# A minibinder against YcgE

The target is the YcgE protein of Paenibacillus pini.

Target sequence: MEQMYSGIRSLSTRIILYQQNIANALGVYNNDLKTVDILRETGPITAGELSRYTGLATGTITSLIDRLELSGYVKRQHDPSDRRRVIIVPTYEQKSEVQEIYKPIQKAMDNLCTAYSEEELKIIHHFINSMSGMLEKQIQPIMVHDQNTSPL

Starting binder: GPSRAEEYREMIREERRSYRRLERLIRENYAATAGDAERRAERDRFLQQAYSNYQHNMRHLRHELRRAERQ

Predicted complex (target, then binder):
């Protein structure tokens, strides 16, 4: 139990530091990179939804989207299913500079996964998803207490 | 909407908060490293990396804030 908790805390530190290295290499702020990573997970969503996911103020999100759009990393688009909604679509994966920066970690991850059977990888994937869901539920009570501001 | 200057002030506040959270996480992860010079060196490398990134971003944000305040 304690060993698992300690391992997760150590992993999160290394993920954050790695992401800072990536953001620096791409010439973007840490929150810019965090936002495109969220969009990769969620798919296209609105600026309001991004503000809720990130905990960043709406004005910060708008400014960040403007920067990312100028860089060609996202684009604004009308939601095909509700044209009154404007969604933010990630486009950064198509850029060669992004592909090149992520190649080493992709190769390292592929090598890591070869140490495990397909069944073992399913269990690991399930645990990671379960942990993400558990943390998401814990985040909501804390955010309501500490930094609650009016929505948009 | 908020002015461009207020947008950069909020970004500065958020960058500061993010840095403080990361510094605490690093120190907590290495709290039990007394007597282990290699672990202490690793802690110090990570603290320096976090601080350098923070200062880099803050210089740019402060520059942009000054530009926005002149507008």
């Amino acid at each position: 139990m304690e060993q698992m908790y300690s391992g997760i805390r150590s992993l999160s530190t290394r993920i954050i530091l790695y992401q800072q290295n990536i953001a620096n290499a791409l010439g973007v702020y840490n929150n810019d990179l965090k936002t495109v990573d969220i969009l990769r997970e969620t798919g296209p969503i609105t600026a309001g939804e991004l503000s809720r996911y990130t905990g960043l103020a709406t004005g910060t999100i708008t400014s960040l989207i403007d920067r990312l759009e100028l860089s060609g990393y996202v684009k604004r688009q009308h939601d095909p299913s509700d044209r009154r909604r404007v969604i933010i679509v990630p486009t950064y994966e198509q850029k060669s500079e992004v592909q090149e920066i992520y190649k080493p970690i992709q190769k390292a991850m592929d090598n890591l996964c070869t140490a495990y059977s397909e069944e073992e990888l399913k269990i690991i994937h399930h645990f990671i998803n379960s942990m993400s869901g558990m943390l998401e539920k814990q985040i909501q009570p804390i955010m309501v207490h500490d930094q609650n501001t009016s929505p948009l | 909407g908020p002015s461009r200057a207020e947008e950069y002030r909020e970004m500065i506040r958020e960058e500061r908060r993010s840095y403080r959270r990361l510094e605490r996480l690093i120190r907590e992860n290495y709290a039990a490293t007394a007597g282990d010079a290699e672990r202490r060196a690793e802690r110090d490398r990570f603290l320096q990396q976090a601080y350098s990134n923070y200062q880099h971003n803050m210089r740019h944000l402060r520059h942009e804030l000054r530009r926005a305040e002149r507008q």

All structures and outcomes here come from a structural model, so they are plausible predictions that no experiment has checked.

## The helices facing target R14, I16 and N30

The first candidate, E14N, comes out behind the starting design in the prediction. E14, on the binder's first helix, only grazes target N31 and L56. Asparagine is shorter and uncharged, and the model cannot place this variant reliably. Such faint original contacts do not explain the loss.

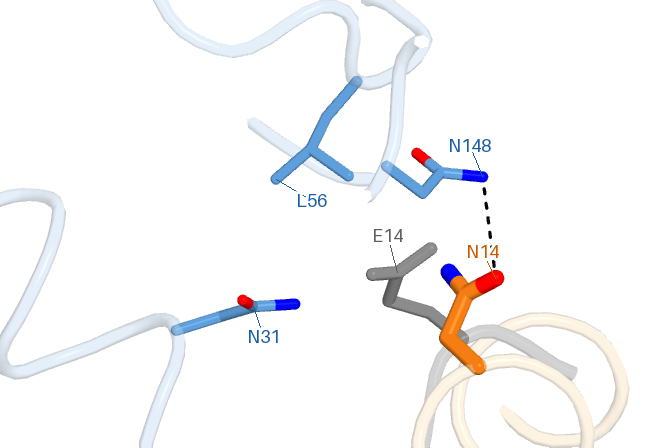
E14N near target N31 and L56, with the old side chain gray, the new one orange and target residues blue. Each close-up shows one of several predicted models, with close polar atoms joined by dashes; the discussion ignores those that don't recur across predictions.

With E42Q+F46W, predicted affinity falls sharply. On the binder's second helix, E42 forms a salt bridge with target R14, while F46 lies against R14 and L17. Glutamine gives up the charge and tryptophan adds bulk. Either could be why no dependable complex emerges.

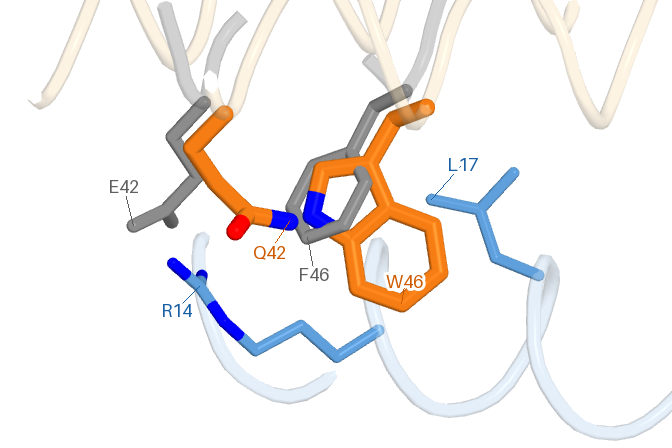
E42Q+F46W beside target R14 and L17.

The calculation strongly disfavors Y30L+N53F. Binder Y30 hydrogen-bonds to target R14, and N53, on the second helix, rests against target Q20 and hydrogen-bonds to N30. Neither new side chain can make such bonds. That may matter, but the binding arrangement is uncertain and the mutations cannot be judged separately.

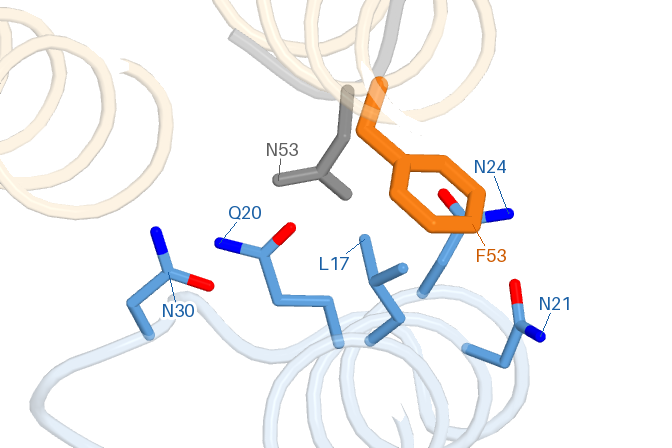
N53F among target Q20, N21, N24 and N30.

L22E lands far behind in the prediction. L22, on the first helix, makes a hydrophobic contact with target I16. The variant has no trustworthy placement, plausibly because a carboxylate is costly to take out of water and set against isoleucine.

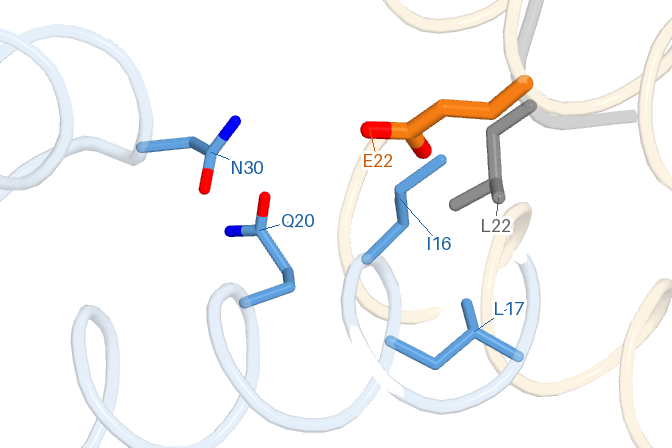
L22E near target I16, L17 and Q20.

Predicted affinity falls with N53T, and the model is unsure how the chains meet. Threonine remains polar, but it branches close to the backbone and may not reach target Q20 and N30 as the asparagine does.

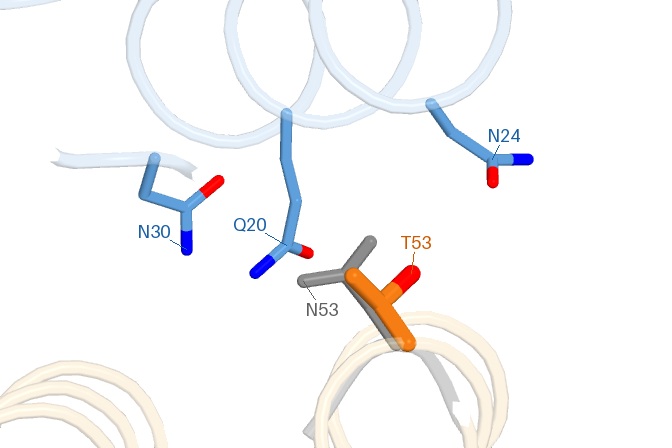
N53T facing target Q20, N24 and N30.

L22K is also disfavored by the calculation, though less heavily than L22E, and its placement is unresolved. Since both charges lose ground here, the likely explanation is that target I16 prefers a nonpolar neighbor.

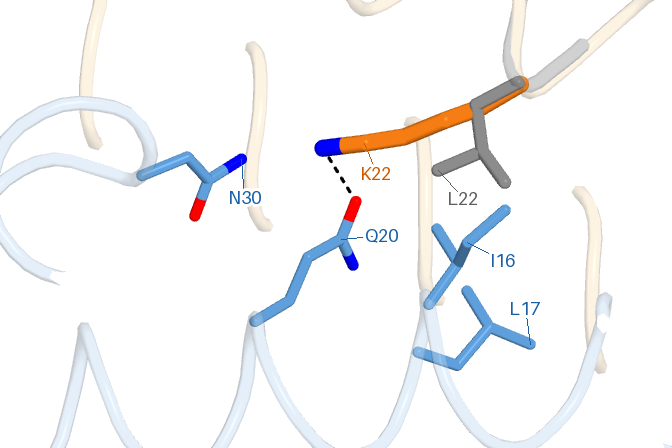
L22K near target I16, L17 and Q20.

N53S trails the incumbent, still the starting design, in the prediction, again without a reliable complex. Serine lacks threonine's branch, so branching alone cannot account for both results. Both lack asparagine's amide, suggesting that its reach and hydrogen-bonding geometry suit target Q20 and N30.

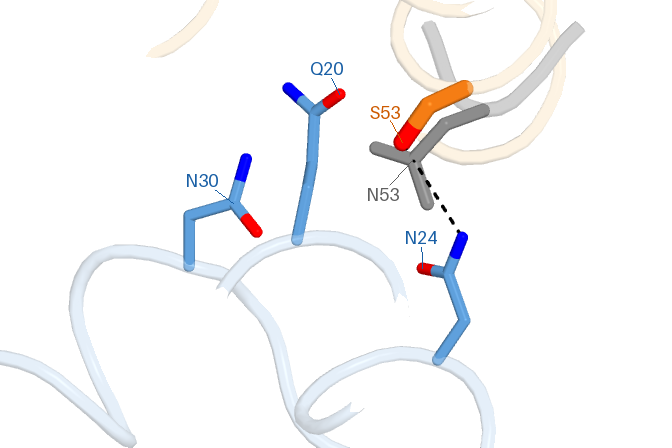
N53S facing target Q20, N24 and N30.

L25Y comes out ahead in the prediction and becomes the incumbent. Leucine at this first-helix position touches target T13. Tyrosine instead lies against S12 and I16 and hydrogen-bonds to S12. A ring tipped with a hydroxyl seems well matched to a surface where polar and hydrophobic residues sit side by side.

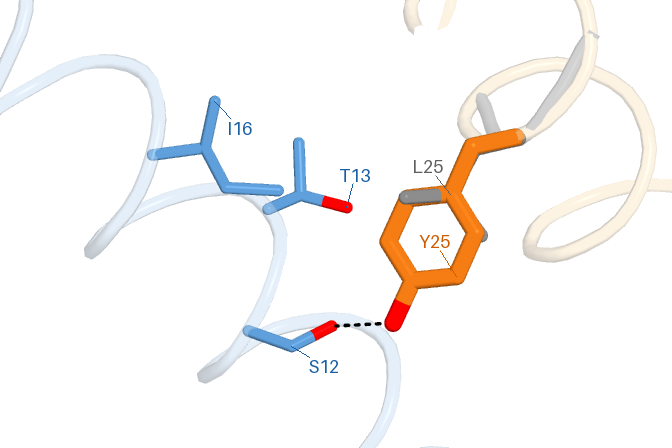
L25Y with target S12, T13 and I16, the old binder overlaid on the new pose.

## Around the target's V28–Y29 loop

L61W brings a large drop in predicted affinity. L61, late in the second helix, leans on target Y29. Tryptophan is also hydrophobic but much larger, and may not fit there. The model offers no credible arrangement in which to check this.

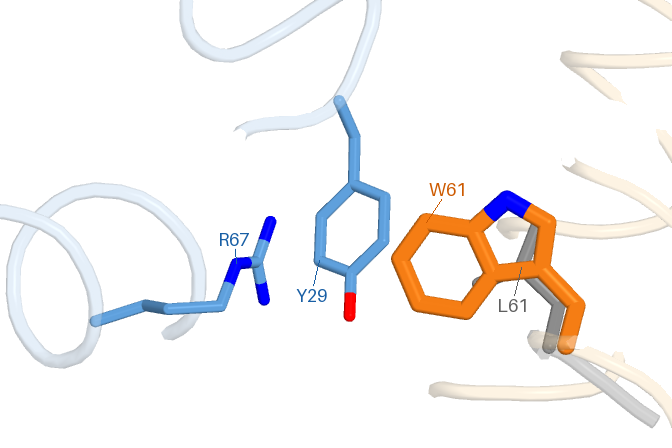
L61W near target Y29 and R67.

The calculation strongly favors N57Q, which joins L25Y in the incumbent. N57, on the second helix, simply rests against target Y29. Glutamine, one methylene longer, lies against Y29 and N30 and hydrogen-bonds to N24 and to the backbone of V28 and N30. The extra reach apparently lets its amide, both donor and acceptor, pair with the main chain around the loop.

Other contacts shift too. Binder N53 trades its hydrogen bond to target N30 for bonds to Q20 and N21, while binder H60 loses its bond to Y29 and binder E14 leaves L56.

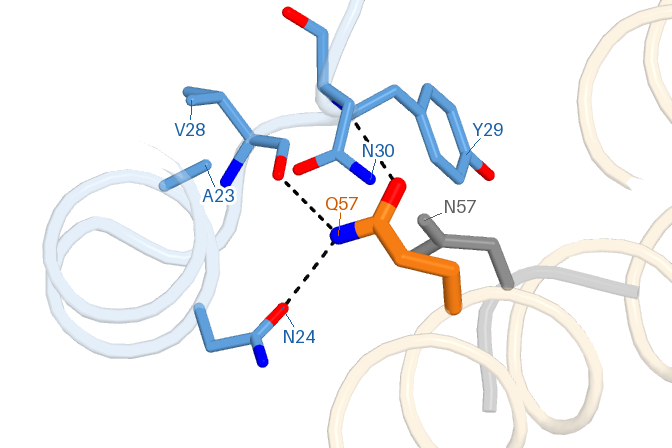
N57Q with target N24, V28, Y29 and N30.

L22N+Q57N falls far behind in the prediction and cannot be positioned with confidence. It puts a polar group against target I16 and shortens the side chain that reaches the loop backbone. Earlier candidates give reason to suspect both mutations, but this one cannot apportion the loss.

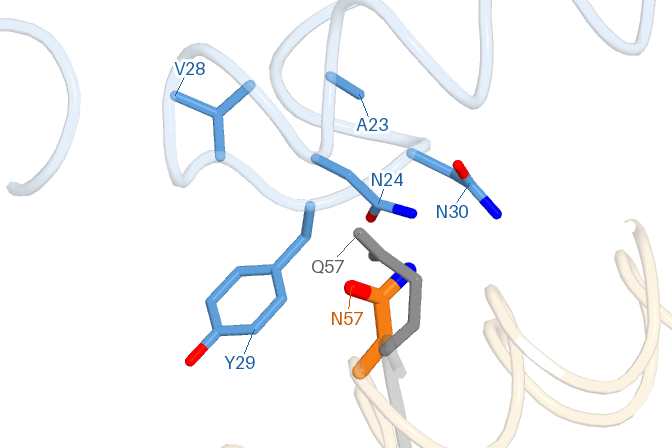
Q57N with target N24, V28, Y29 and N30.

M11W lowers predicted affinity. On the first helix, M11 sits against target Y29 and R67. Tryptophan keeps Y29, leaves R67 and touches N31, T60 and L64. Meanwhile binder E15 loses its hydrogen bond to target N30, and N53 exchanges its side-chain bonds to Q20 and N21 for bonds to N30 and the Q20 backbone. Binder E14 regains L56. The bulky ring may disturb the polar network enough to outweigh the added packing.

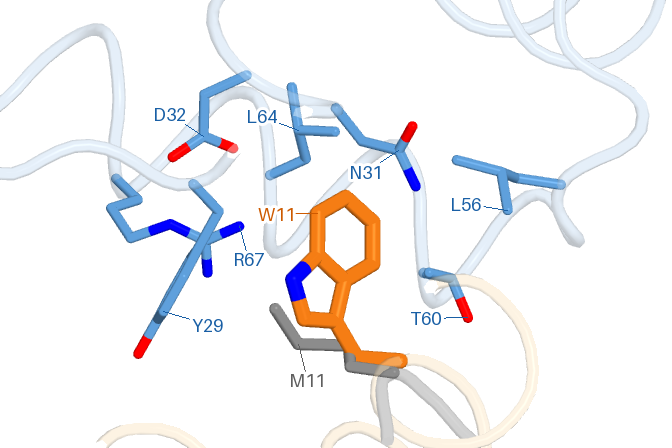
M11W among target Y29, N31, T60, L64 and R67.

## Along the target helix from R9 to N24

F46L+H56V is favored by the calculation, and both second-helix mutations are carried forward. Leucine keeps the contacts of F46 with target R14 and L17 but gives up T13. Valine touches target N24, as histidine did. Elsewhere, binder Y25 gains contact with target R9, and the hydrogen bond from N53 to target N24 gives way to one involving backbone. Smaller nonpolar side chains may let the helices settle together more comfortably, though neither mutation can be credited alone.

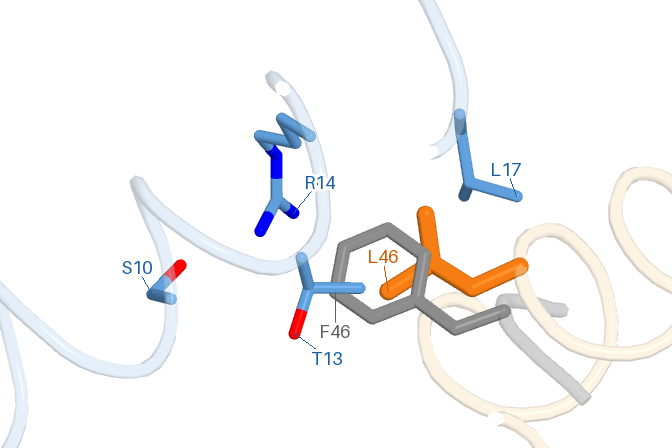
F46L beside target T13, R14 and L17.

Predicted affinity drops steeply with Y25S+L61D. Serine loses the tyrosine's contact with target R9 and its hydrogen bond to S12, and only brushes T13. Aspartate still touches target Y29 and even hydrogen-bonds to it, while binder N53 loses its backbone bond to N24. The missing ring, a charge replacing leucine, or both may be responsible. A new hydrogen bond does not guarantee a better design.

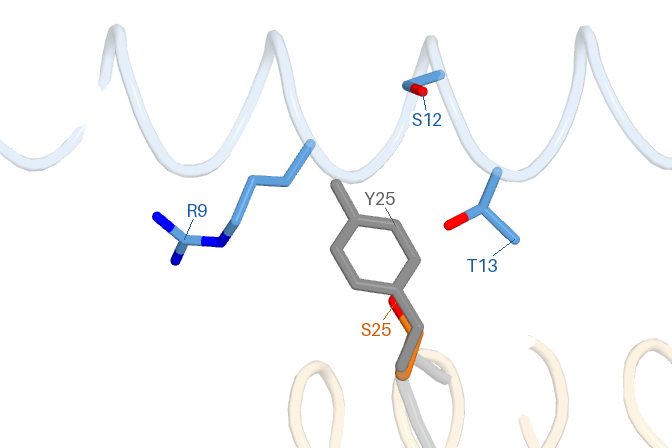
Y25S near target R9, S12 and T13.

E15D+L46K ends up far behind the incumbent in the prediction, with no convincing complex. E15, on the first helix, hydrogen-bonds to target N30, which the shorter aspartate may not reach. Lysine brings a positive charge to where L46 meets target R14 and hydrophobic L17. Both changes look unhelpful, but their separate effects are unknown.

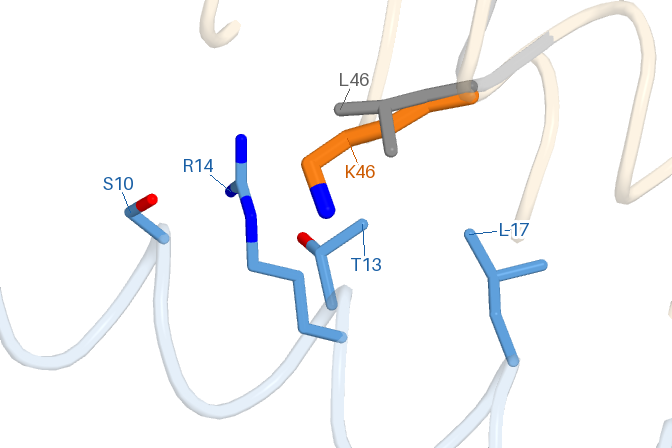
L46K near target R14 and L17, the variant overlaid on the earlier design's pose.

Y30E comes out about level in the prediction, so the incumbent stays. By now binder Y30 only skims target R14. Glutamate skims S10 and R14 without forming a salt bridge, while binder Y25 loses contact with R9 and N29 loses a hydrogen bond to T13. Position 30 appears peripheral in this design, and an opposite charge near an arginine brings no clear benefit.

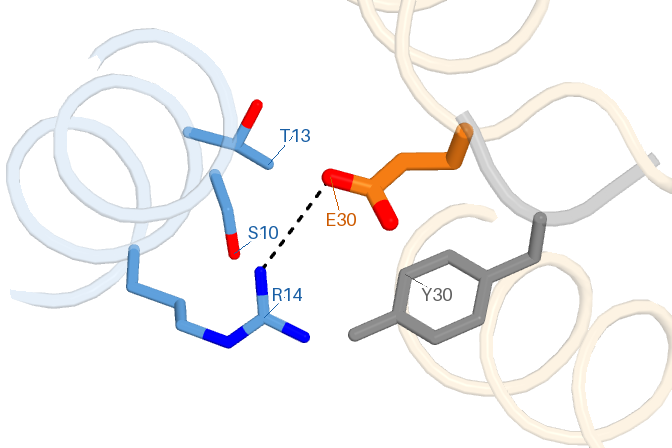
Y30E near target S10 and R14.

## What YcgE wants from a binder

The best design carries L25Y+F46L+H56V+N57Q. It comes out far ahead of the start in the prediction, with a confidently modelled interface.

Final binder: GPSRAEEYREMIREERRSYRRLERYIRENYAATAGDAERRAERDRLLQQAYSNYQVQMRHLRHELRRAERQ

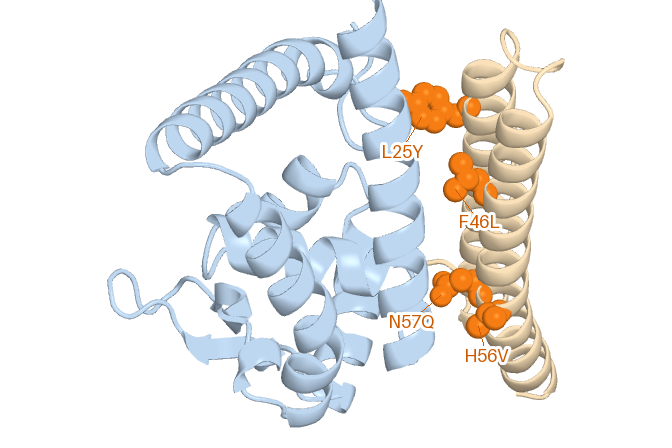
The final complex, with the target pale blue, the binder pale orange and the side chains that differ from the start as orange spheres.

The predictions favor amides facing the target's polar stretch from Q20 to N30. Glutamine at binder position 57 reaches N24 and the backbone of V28 and N30, and gives the largest gain. Asparagine at 53, bonded to Q20 and N21, is preferred to serine or threonine.

Around this center, the predictions favor moderately sized nonpolar side chains: L22 against target I16, M11 and L61 against Y29, and, tested only together, L46 against R14 and L17 with V56 against N24. Position 25 benefits from a larger residue, a tyrosine that reaches target R9 and S12. The design also retains binder E42's salt bridge to R14 and E15's hydrogen bond to N30, though neither glutamate is tested alone.

The calculation argues against a charge at binder position 22, tryptophan at 11 or 61, and asparagine at 14. Paired mutations suggest, less firmly, avoiding a small residue at 25, aspartate at 61, and tryptophan or lysine at 46.